Designing a minibinder against a Sphingobacterium GNAT family N-acetyltransferase

How can a small protein grip a surface that mixes many carboxylates, a few basic side chains and several aromatic rings? Charged groups give up water reluctantly, while rings offer faces for close packing. This is the problem posed by a site on our target, a GNAT family N-acetyltransferase from Sphingobacterium.

Target sequence: MDKYLEIREYDARDRNKLIDILYMNIPKYFAESEVADFEEYLDKEVEAYFVALVNGQIVGGGGVGFSDDEQTGFLSWSFLNPKYHGFGFGKALLNYRIGFLYSHHQVEKIEVGTSQFTFGFYKKNGFILREIHKDYWAEGFDLYDMVHTRE

Starting minibinder, 92 residues: MTRRERRRERFEALRAAILELLDDELREYLDEEGREAVRHFVEHELDPDADPVALVTSVRADEAGKVRKSRRAFGALQRLRARFERAARELA

The predicted pose of the binder on its target:
């Protein structure tokens, strides 16, 4: 059965579903302490956040941001319902956000802070590792600081 | 204005911007030990090519530790890094 993927901008009605999906990624990909940070991000700090839907159901999302001079784009708060891993939806959402950022012609590079558990995904998609900071997010969750440049 | 004078002025502007961020965007993400480490770096060791993410994250928190470790704090450090990189390009 074909899966139909849609990507659209976040709306406040999506909030609780996204939080539920974040919980599905704990403790494997996120620490529980990060839930409050995501709630505050959705409530106060979103520049642009995109939700992914499969056959009309929200399966995850991811955000973007810009530096003050708009030369650096940022990826943030990207996750999917684990049942939807392995179908290419993560890559589709990533490519959507990269395209959004680079459509702003001042953007020269894109940065992401991720963990050792998702580093391989970004590496396969053209991100290069800059630094590792052990236990940065929480005990057992390292910061993998990665960058993608225009080609 | 000479090339040397322009470079010094830009370096001092970078220093002032970092101290301002320390008291504003970063104040809730660093404890006193972390803030003092960044202030000491800015006052005595500042290199326009330095990575402030590496600097701040190298100030380790233990149980009594004081560097906030959150995605919001990392976002603030990324913004600081972008300002450093801009300033370093202008100093070169």
């Amino acid at each position: 059965m074909d899966k139909y993927l849609e990507i659209r901008e976040y709306d406040a009605r999506d909030r609780n579903k996204l939080i539920d999906i974040l919980y599905m990624n704990i403790p494997k990909y996120f620490a529980e302490s990060e839930v409050a940070d995501f709630e505050e991000y959705l409530d106060k700090e979103v520049e642009a956040y995109f939700v992914a839907l499969v056959n009309g159901q929200i399966v995850g999302g991811g955000g973007v941001g810009f530096s003050d001079d708009e030369q650096t784009g940022f990826l943030s708060w990207s996750f999917l319902n684990p049942k939807y891993h392995g179908f290419g939806f993560g890559k589709a959402l990533l490519n959507y956000r990269i395209g959004f950022l680079y459509s702003h012609h001042q953007v020269e590079k894109i940065e992401v802070g991720t963990s050792q558990f998702t580093f391989g995904f970004y590496k396969k998609n053209g991100f290069i590792l800059r630094e590792i900071h052990k236990d940065y997010w929480a005990e057992g969750f390292d910061l993998y600081d990665m960058v993608h440049t225009r080609e | 204005m000479t090339r040397r004078e322009r470079r010094r002025e830009r370096f001092e502007a970078l220093r002032a911007a970092i101290l301002e961020l320390l008291d504003d965007e970063l104040r809730e993400y660093l404890d006193e030990e972390g803030r003092e480490a960044v202030r000491h770096f800015v006052e005595h060791e500042l290199d326009p090519d330095a990575d402030p993410v590496a600097l701040v994250t190298s100030v380790r928190a233990d149980e009594a530790g004081k560097v906030r470790k959150s995605r919001r704090a990392f976002g603030a450090l990324q913004r600081l890094r972008a300002r450093f990189e801009r300033a370093a390009r202008e100093l070169a």

The binder meets the target mainly through helix 4, with further contacts from helix 3 and nearby loops. Each round makes a mutation in the parent, meaning the best design so far. Both chains have a Phe74, so watch which is meant. All structures and binding outcomes here are predictions, with no measurements behind them.

Round 1. Problem: If the E85L variant were built, would it bind the target better than the parent? Solution: Probably not; it is predicted to fall short. On helix 4, binder Glu85 forms salt bridges with target Lys109 and Arg130, despite lying near target Glu111. With leucine, the binder cannot be placed reliably on the target. The lost charge pairs probably matter more than any relief from repulsion.

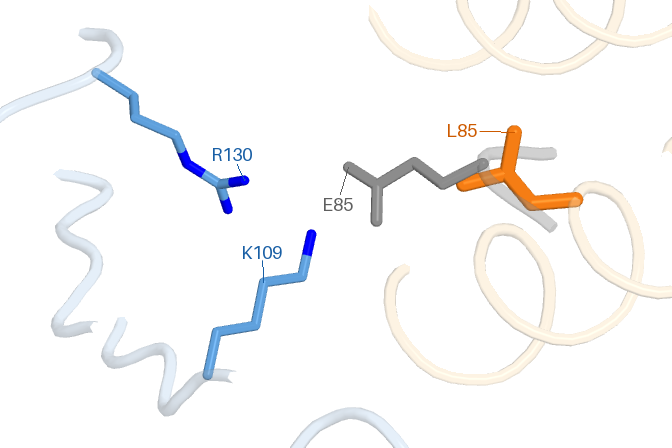
E85L is shown with the old side chain in gray, the new one in orange, and target Lys109 and Arg130 in blue. In every panel, a dashed line is a polar contact in that particular model; the text goes by what most predictions agree on, which may be fewer bonds.

Round 2. Problem: Relative to the parent, would S70P be expected to raise or lower binding? Solution: Raise it, most likely. Binder Ser70, at the start of helix 4, only grazes target Asp37, Tyr136 and Trp137. Proline rests against both aromatic residues and makes a backbone hydrogen bond to Tyr136. Its rigid ring plausibly suits both the helix start and this aromatic loop. Elsewhere, binder Lys69 trades packing on Tyr136 for a salt bridge with target Glu40, binder Gln78 gains a hydrogen bond to target Glu111, and binder Arg71 loses one to the backbone of target Gly113. S70P is carried forward.

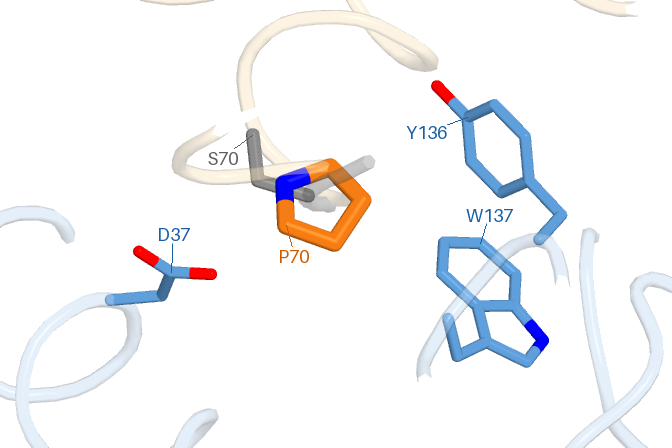
S70P is shown with target Asp37, Tyr136 and Trp137.

Round 3. Problem: What is the likely effect of R86E? Solution: Likely no real change in binding. Binder Arg86, on helix 4, lies against target Asp69 and forms a salt bridge with it. Glutamate puts like charges together, and binder Arg89 also loses its hydrogen bond to target Gln71. These contacts near the end of the helix apparently contribute little. The parent keeps Arg86.

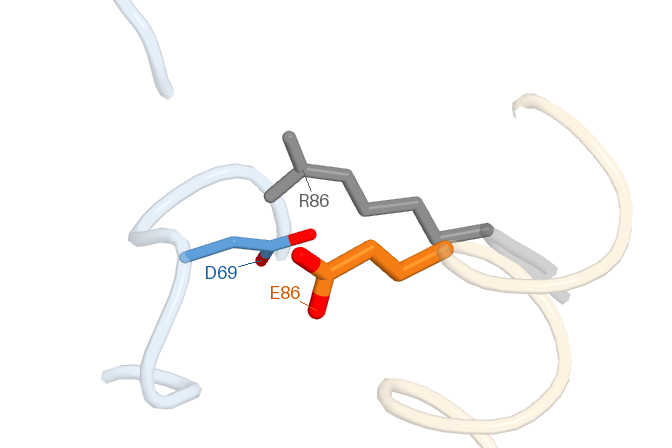
R86E is shown with target Asp69.

Round 4. Problem: What net effect on binding is predicted when the parent is altered by P70A? Solution: A large net loss. Binder Pro70 nestles against target Tyr136 and Trp137, whereas the alanine variant has no dependable bound arrangement. A methyl group presumably replaces neither proline's packing surface nor its restraint on the backbone.

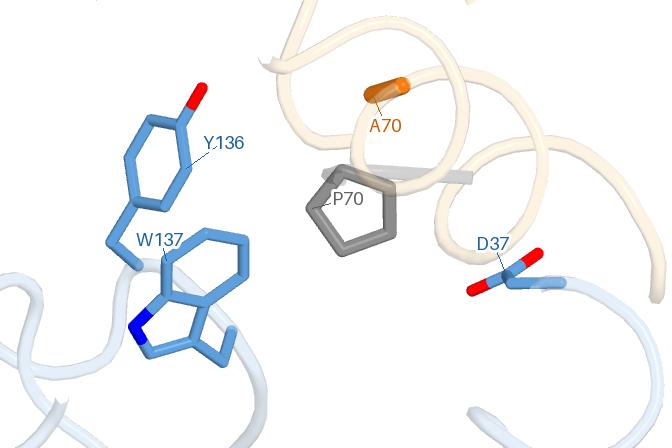
P70A is shown with target Asp37, Tyr136 and Trp137.

Round 5. Problem: How would you characterise the binding outcome of T57I? Solution: Predicted binding is about unchanged. On helix 3, binder Thr57 hydrogen-bonds to target His133 and touches both that residue and target Tyr136. Isoleucine keeps the packing but has no hydroxyl, which suggests that the hydrogen bond is dispensable. The mutation is not kept.

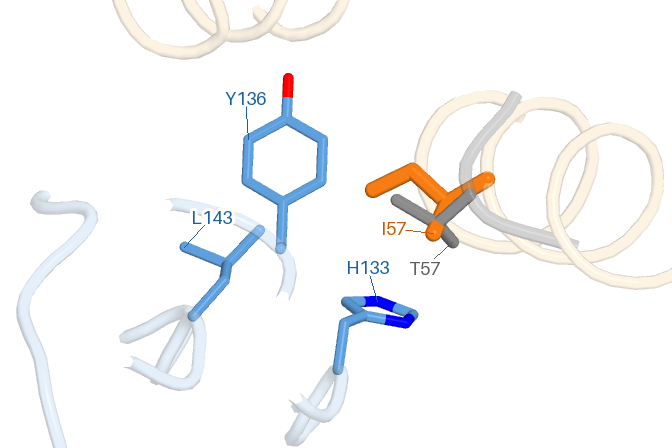
T57I is shown with target His133, Tyr136 and Leu143.

Round 6. Problem: Assuming the F74I variant were made, would it beat the parent at binding? Solution: Probably not; it is expected to fall far short. Binder Phe74, on helix 4, sits among target Gly113, Tyr136, Trp137, Leu143 and Asp145, with a backbone hydrogen bond to Tyr136. Isoleucine yields no convincing complex. Hydrophobicity alone seems insufficient, perhaps because a smaller, branched side chain cannot fill the space of a flat ring.

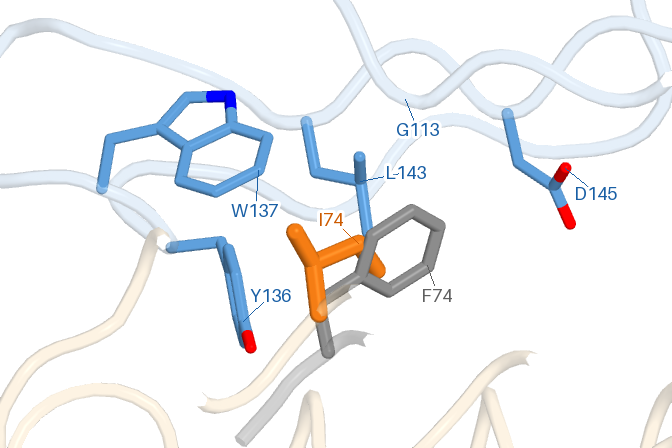
F74I is shown with target Gly113, Tyr136, Trp137, Leu143 and Asp145.

Round 7. Problem: Should Q78E raise or lower binding relative to the parent? Solution: Lower it sharply, most likely. On helix 4, binder Gln78 leans on the target's Phe74 and hydrogen-bonds to target Glu111. With glutamate, the binder's placement becomes uncertain. The shape is similar, so the probable cause is chemical: an amide that can donate a hydrogen bond becomes a carboxylate facing another carboxylate.

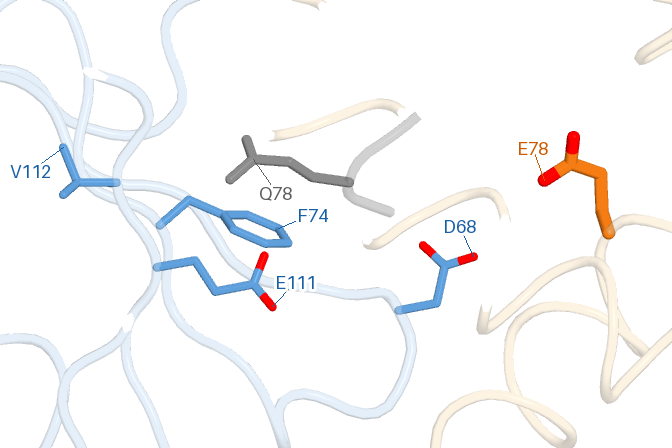
Q78E is laid onto the parent's pose, with target Asp68, Phe74, Glu111 and Val112.

Round 8. Problem: What is R81Y likely to do? Solution: It likely causes a large loss in binding. Binder Arg81, on helix 4, forms salt bridges with target Glu111 and Asp145, although target Arg130 is close. No trustworthy pose emerges with tyrosine. A neutral ring presumably cannot satisfy these acids as the positive guanidinium group does.

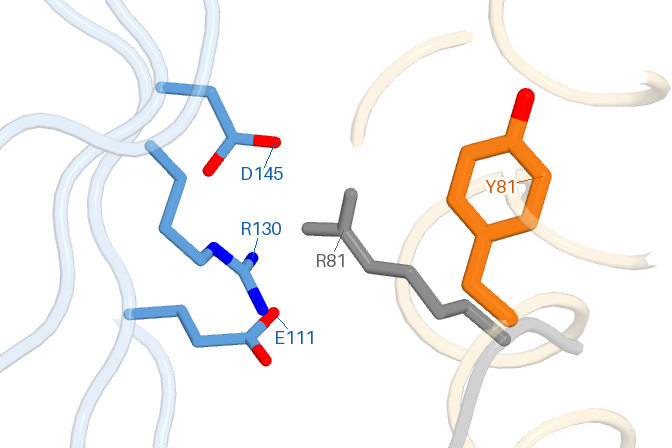
R81Y is shown with target Glu111, Arg130 and Asp145.

Round 9. Problem: What is the expected net effect on binding of introducing R79W? Solution: A large net loss. On helix 4, binder Arg79 pairs with target Glu47 and lies against the target's Phe74. The tryptophan variant cannot be positioned with confidence. Although an indole could in principle pack against phenylalanine, it removes the positive charge and may be too bulky here.

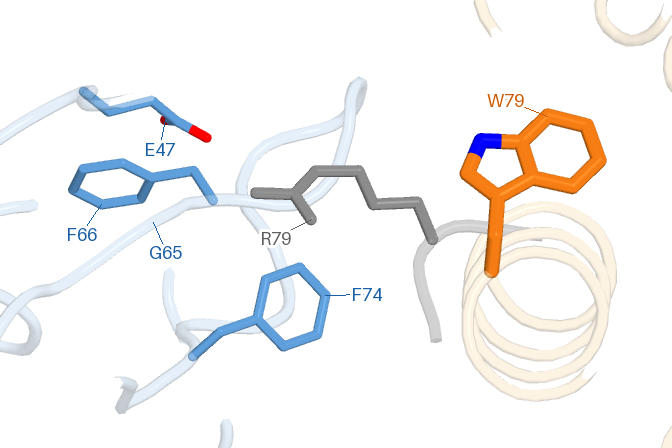
R79W is laid onto the parent's pose, with target Glu47, Gly65, Phe66 and Phe74.

Round 10. Problem: How is the binding outcome of T57H best described? Solution: Essentially unchanged binding is predicted. Like threonine, binder His57 hydrogen-bonds to target His133 and packs against it and target Tyr136. Threonine, isoleucine and histidine all fare alike, so this helix 3 position appears tolerant. The parent retains threonine.

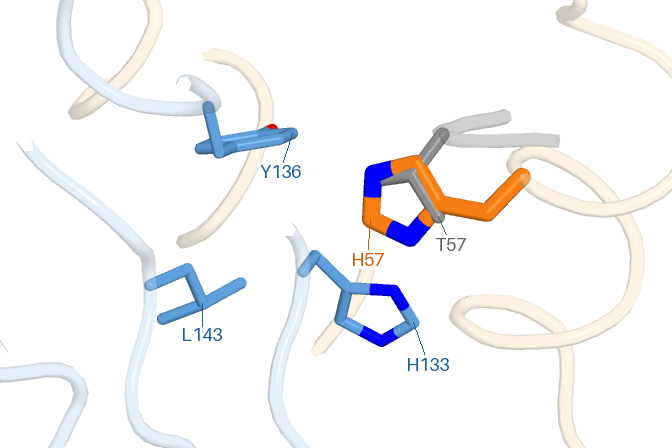
T57H is shown with target His133, Tyr136 and Leu143.

Round 11. Problem: If built, would the R79Y variant outdo the parent at binding? Solution: Probably not; weaker binding is predicted. Binder Tyr79 keeps contact with the target's Phe74, adds packing against target Ser67, and replaces the salt bridge to target Glu47 with a hydrogen bond. It fares better than tryptophan, but these neutral contacts apparently do not repay the lost charge pair.

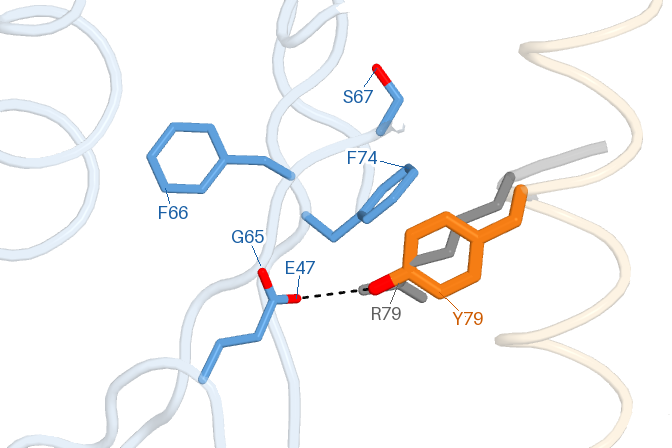
R79Y is shown with target Glu47, Ser67 and Phe74.

Round 12. Problem: Compared with the parent, is R79D expected to raise or lower binding? Solution: Lower it, most likely. Binder Asp79 loses arginine's contacts with target Glu47 and Phe74 and brings a negative charge near target Asp68. All three replacements point to a preference for arginine's positive charge. Yet aspartate costs less than tryptophan, so size or shape probably matters too.

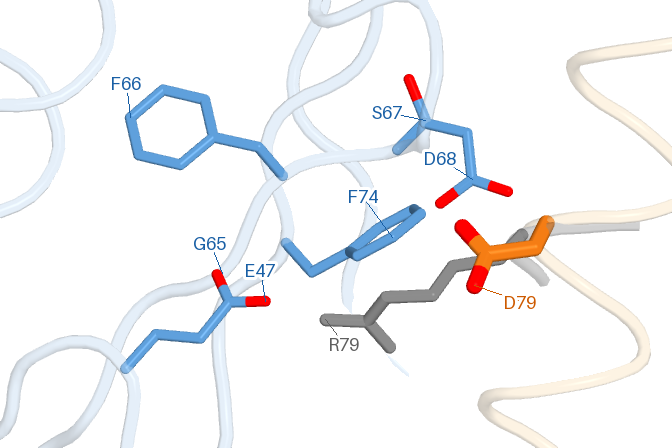
R79D is shown with target Glu47, Asp68 and Phe74.

Round 13. Problem: What effect is A73L likely to have? Solution: Likely no real change in binding. Binder Ala73, on helix 4, scarcely reaches target Tyr136, while the longer leucine packs against it. That ring already has several binder partners, which may be why another adds little. The parent keeps alanine.

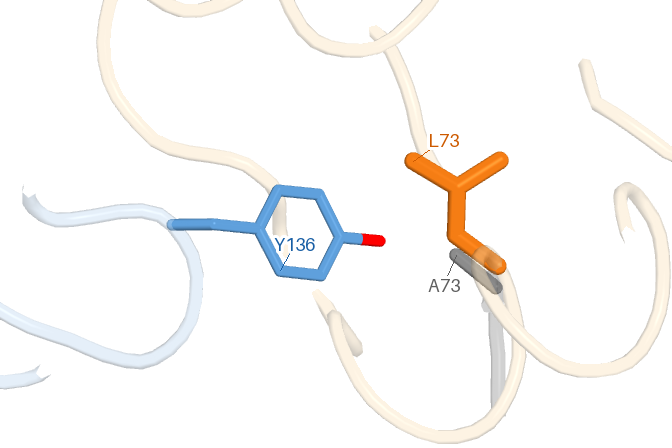
A73L is shown with target Tyr136.

Round 14. Problem: What net change in binding is predicted when the parent acquires V67D? Solution: A large net loss. Binder Val67, in the loop before helix 4, rests on target Tyr136. Aspartate leaves the complex without a well-defined arrangement. A carboxylate is costly to strip of water, so it is probably a poor substitute for a nonpolar group against this ring.

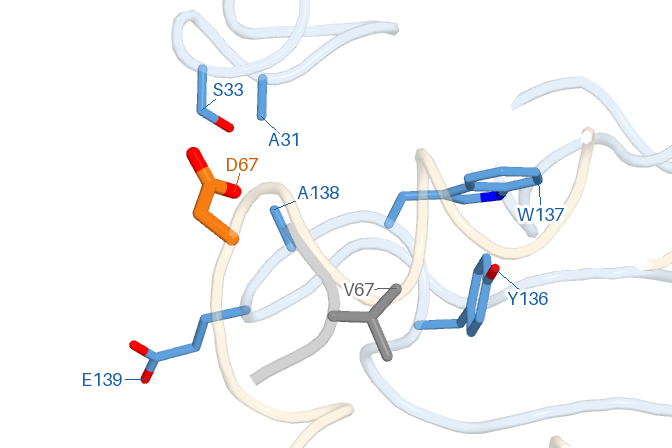
V67D is laid onto the parent's pose, with target residues including Tyr136, Trp137 and Glu139.

Round 15. Problem: How would you characterise the binding outcome of A54N? Solution: Predicted binding is greatly improved. Binder residue 54, on helix 3, only brushes target Glu131 and His133 as either alanine or asparagine, so its own contacts do not explain the gain. Nearby, binder Val56 takes over packing against target His133 and Tyr136, while binder Thr57 loses that packing and its hydrogen bond. Binder Arg81 also gains packing against target Glu111. Asparagine may act indirectly by changing how helix 3 sits. A54N joins S70P in the parent.

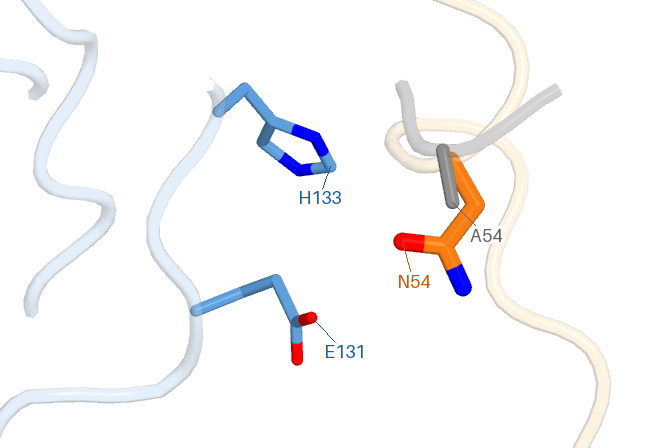
A54N is shown with target Glu131 and His133.

Round 16. Problem: Assuming the Y29R variant were built, would it bind better than the parent? Solution: Probably not; it is predicted to fall far short. Binder Tyr29, on helix 1, has no consistent contact with the target, yet the arginine variant lacks a reliable bound pose. Interface contacts do not explain this. The tyrosine may help support the binder's own fold.

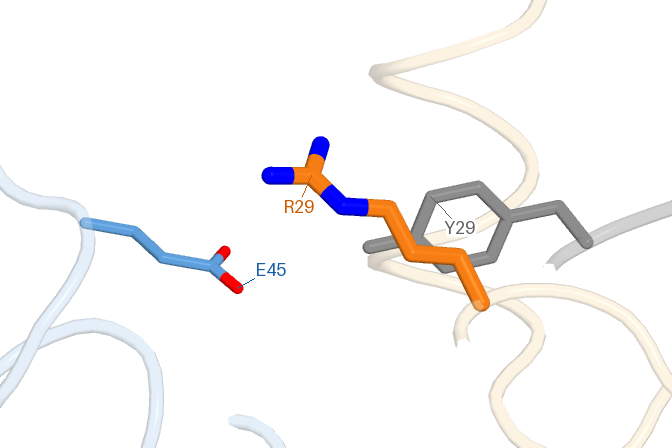
Y29R is shown with target Glu45.

Round 17. Problem: Would K69N be expected to raise or lower binding relative to the parent? Solution: Lower it greatly, most likely. Binder Lys69, just before helix 4, forms a salt bridge with target Glu40. Asparagine hydrogen-bonds to that acid instead and touches target Asp37. Binder Phe74 gains contact with target Asp145, but packing is lost between binder Val67 and target Tyr136, and between binder Arg81 and target Glu111. The long, charged lysine may help seat the wider interface.

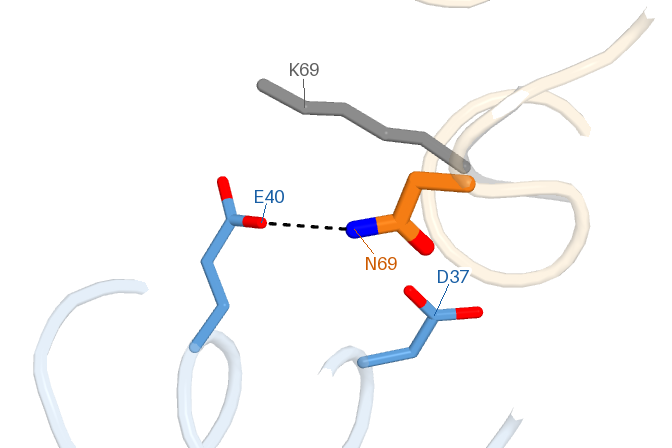
K69N is shown with target Asp37 and Glu40.

Round 18. Problem: What is the predicted net effect on binding when the parent takes on L22A? Solution: A large net loss. Binder Leu22, on helix 1, makes no lasting target contact, and with alanine no credible complex is found. The contacts offer no explanation, but shortening a leucine could loosen the packing that holds the binder's helices in place.

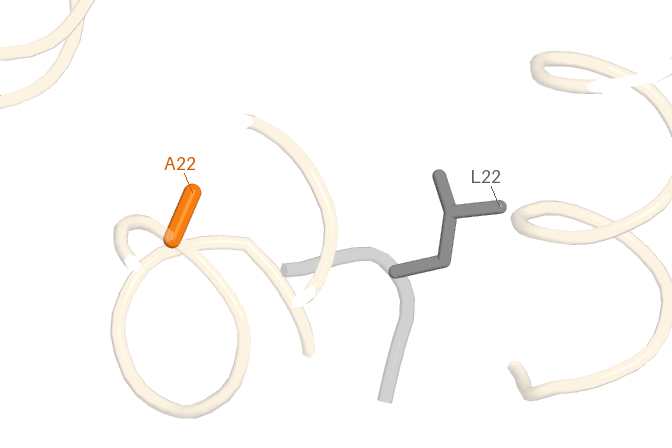
L22A is laid onto the parent's pose, with no target residue near enough to draw.

The best design overall is S70P/A54N. It is predicted to bind far better than the starting design, and its interface is modelled with confidence.

Final sequence: MTRRERRRERFEALRAAILELLDDELREYLDEEGREAVRHFVEHELDPDADPVNLVTSVRADEAGKVRKPRRAFGALQRLRARFERAARELA

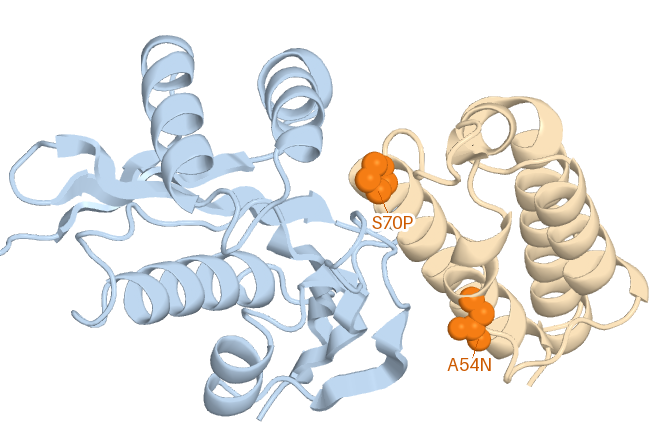
The final complex is shown with the target in pale blue, the binder in pale orange, and the side chains changed by S70P/A54N as orange spheres.

What does this target want from a binder? At the target's Tyr136 and Trp137, the predictions favor nonpolar side chains of particular shapes: the binder's rigid Pro70 and aromatic Phe74 against both, with its Val67 against Tyr136. They also favor asparagine at binder position 54, probably for an indirect reason.

Across the acidic surface, the predictions favor long, positive side chains: binder Lys69 for target Glu40, binder Arg79 for target Glu47, and binder Arg81 for target Glu111 and Asp145. Binder Gln78 offers a neutral hydrogen-bond donor to target Glu111, while binder Glu85 meets target Lys109, so charge is best matched locally. Binder Arg71, Arg72 and Arg83 also form salt bridges, but no mutation tests their importance.

Binder positions 57, 73 and 86 accept the substitutions tried without predicted benefit. The predictions argue against acids at binder positions 67, 78 and 79, against trading the charges at 69, 79, 81 and 85 for neutral groups, and against removing the rings at 70 and 74. They also favor preserving binder Leu22 and Tyr29, even though neither steadily touches the target.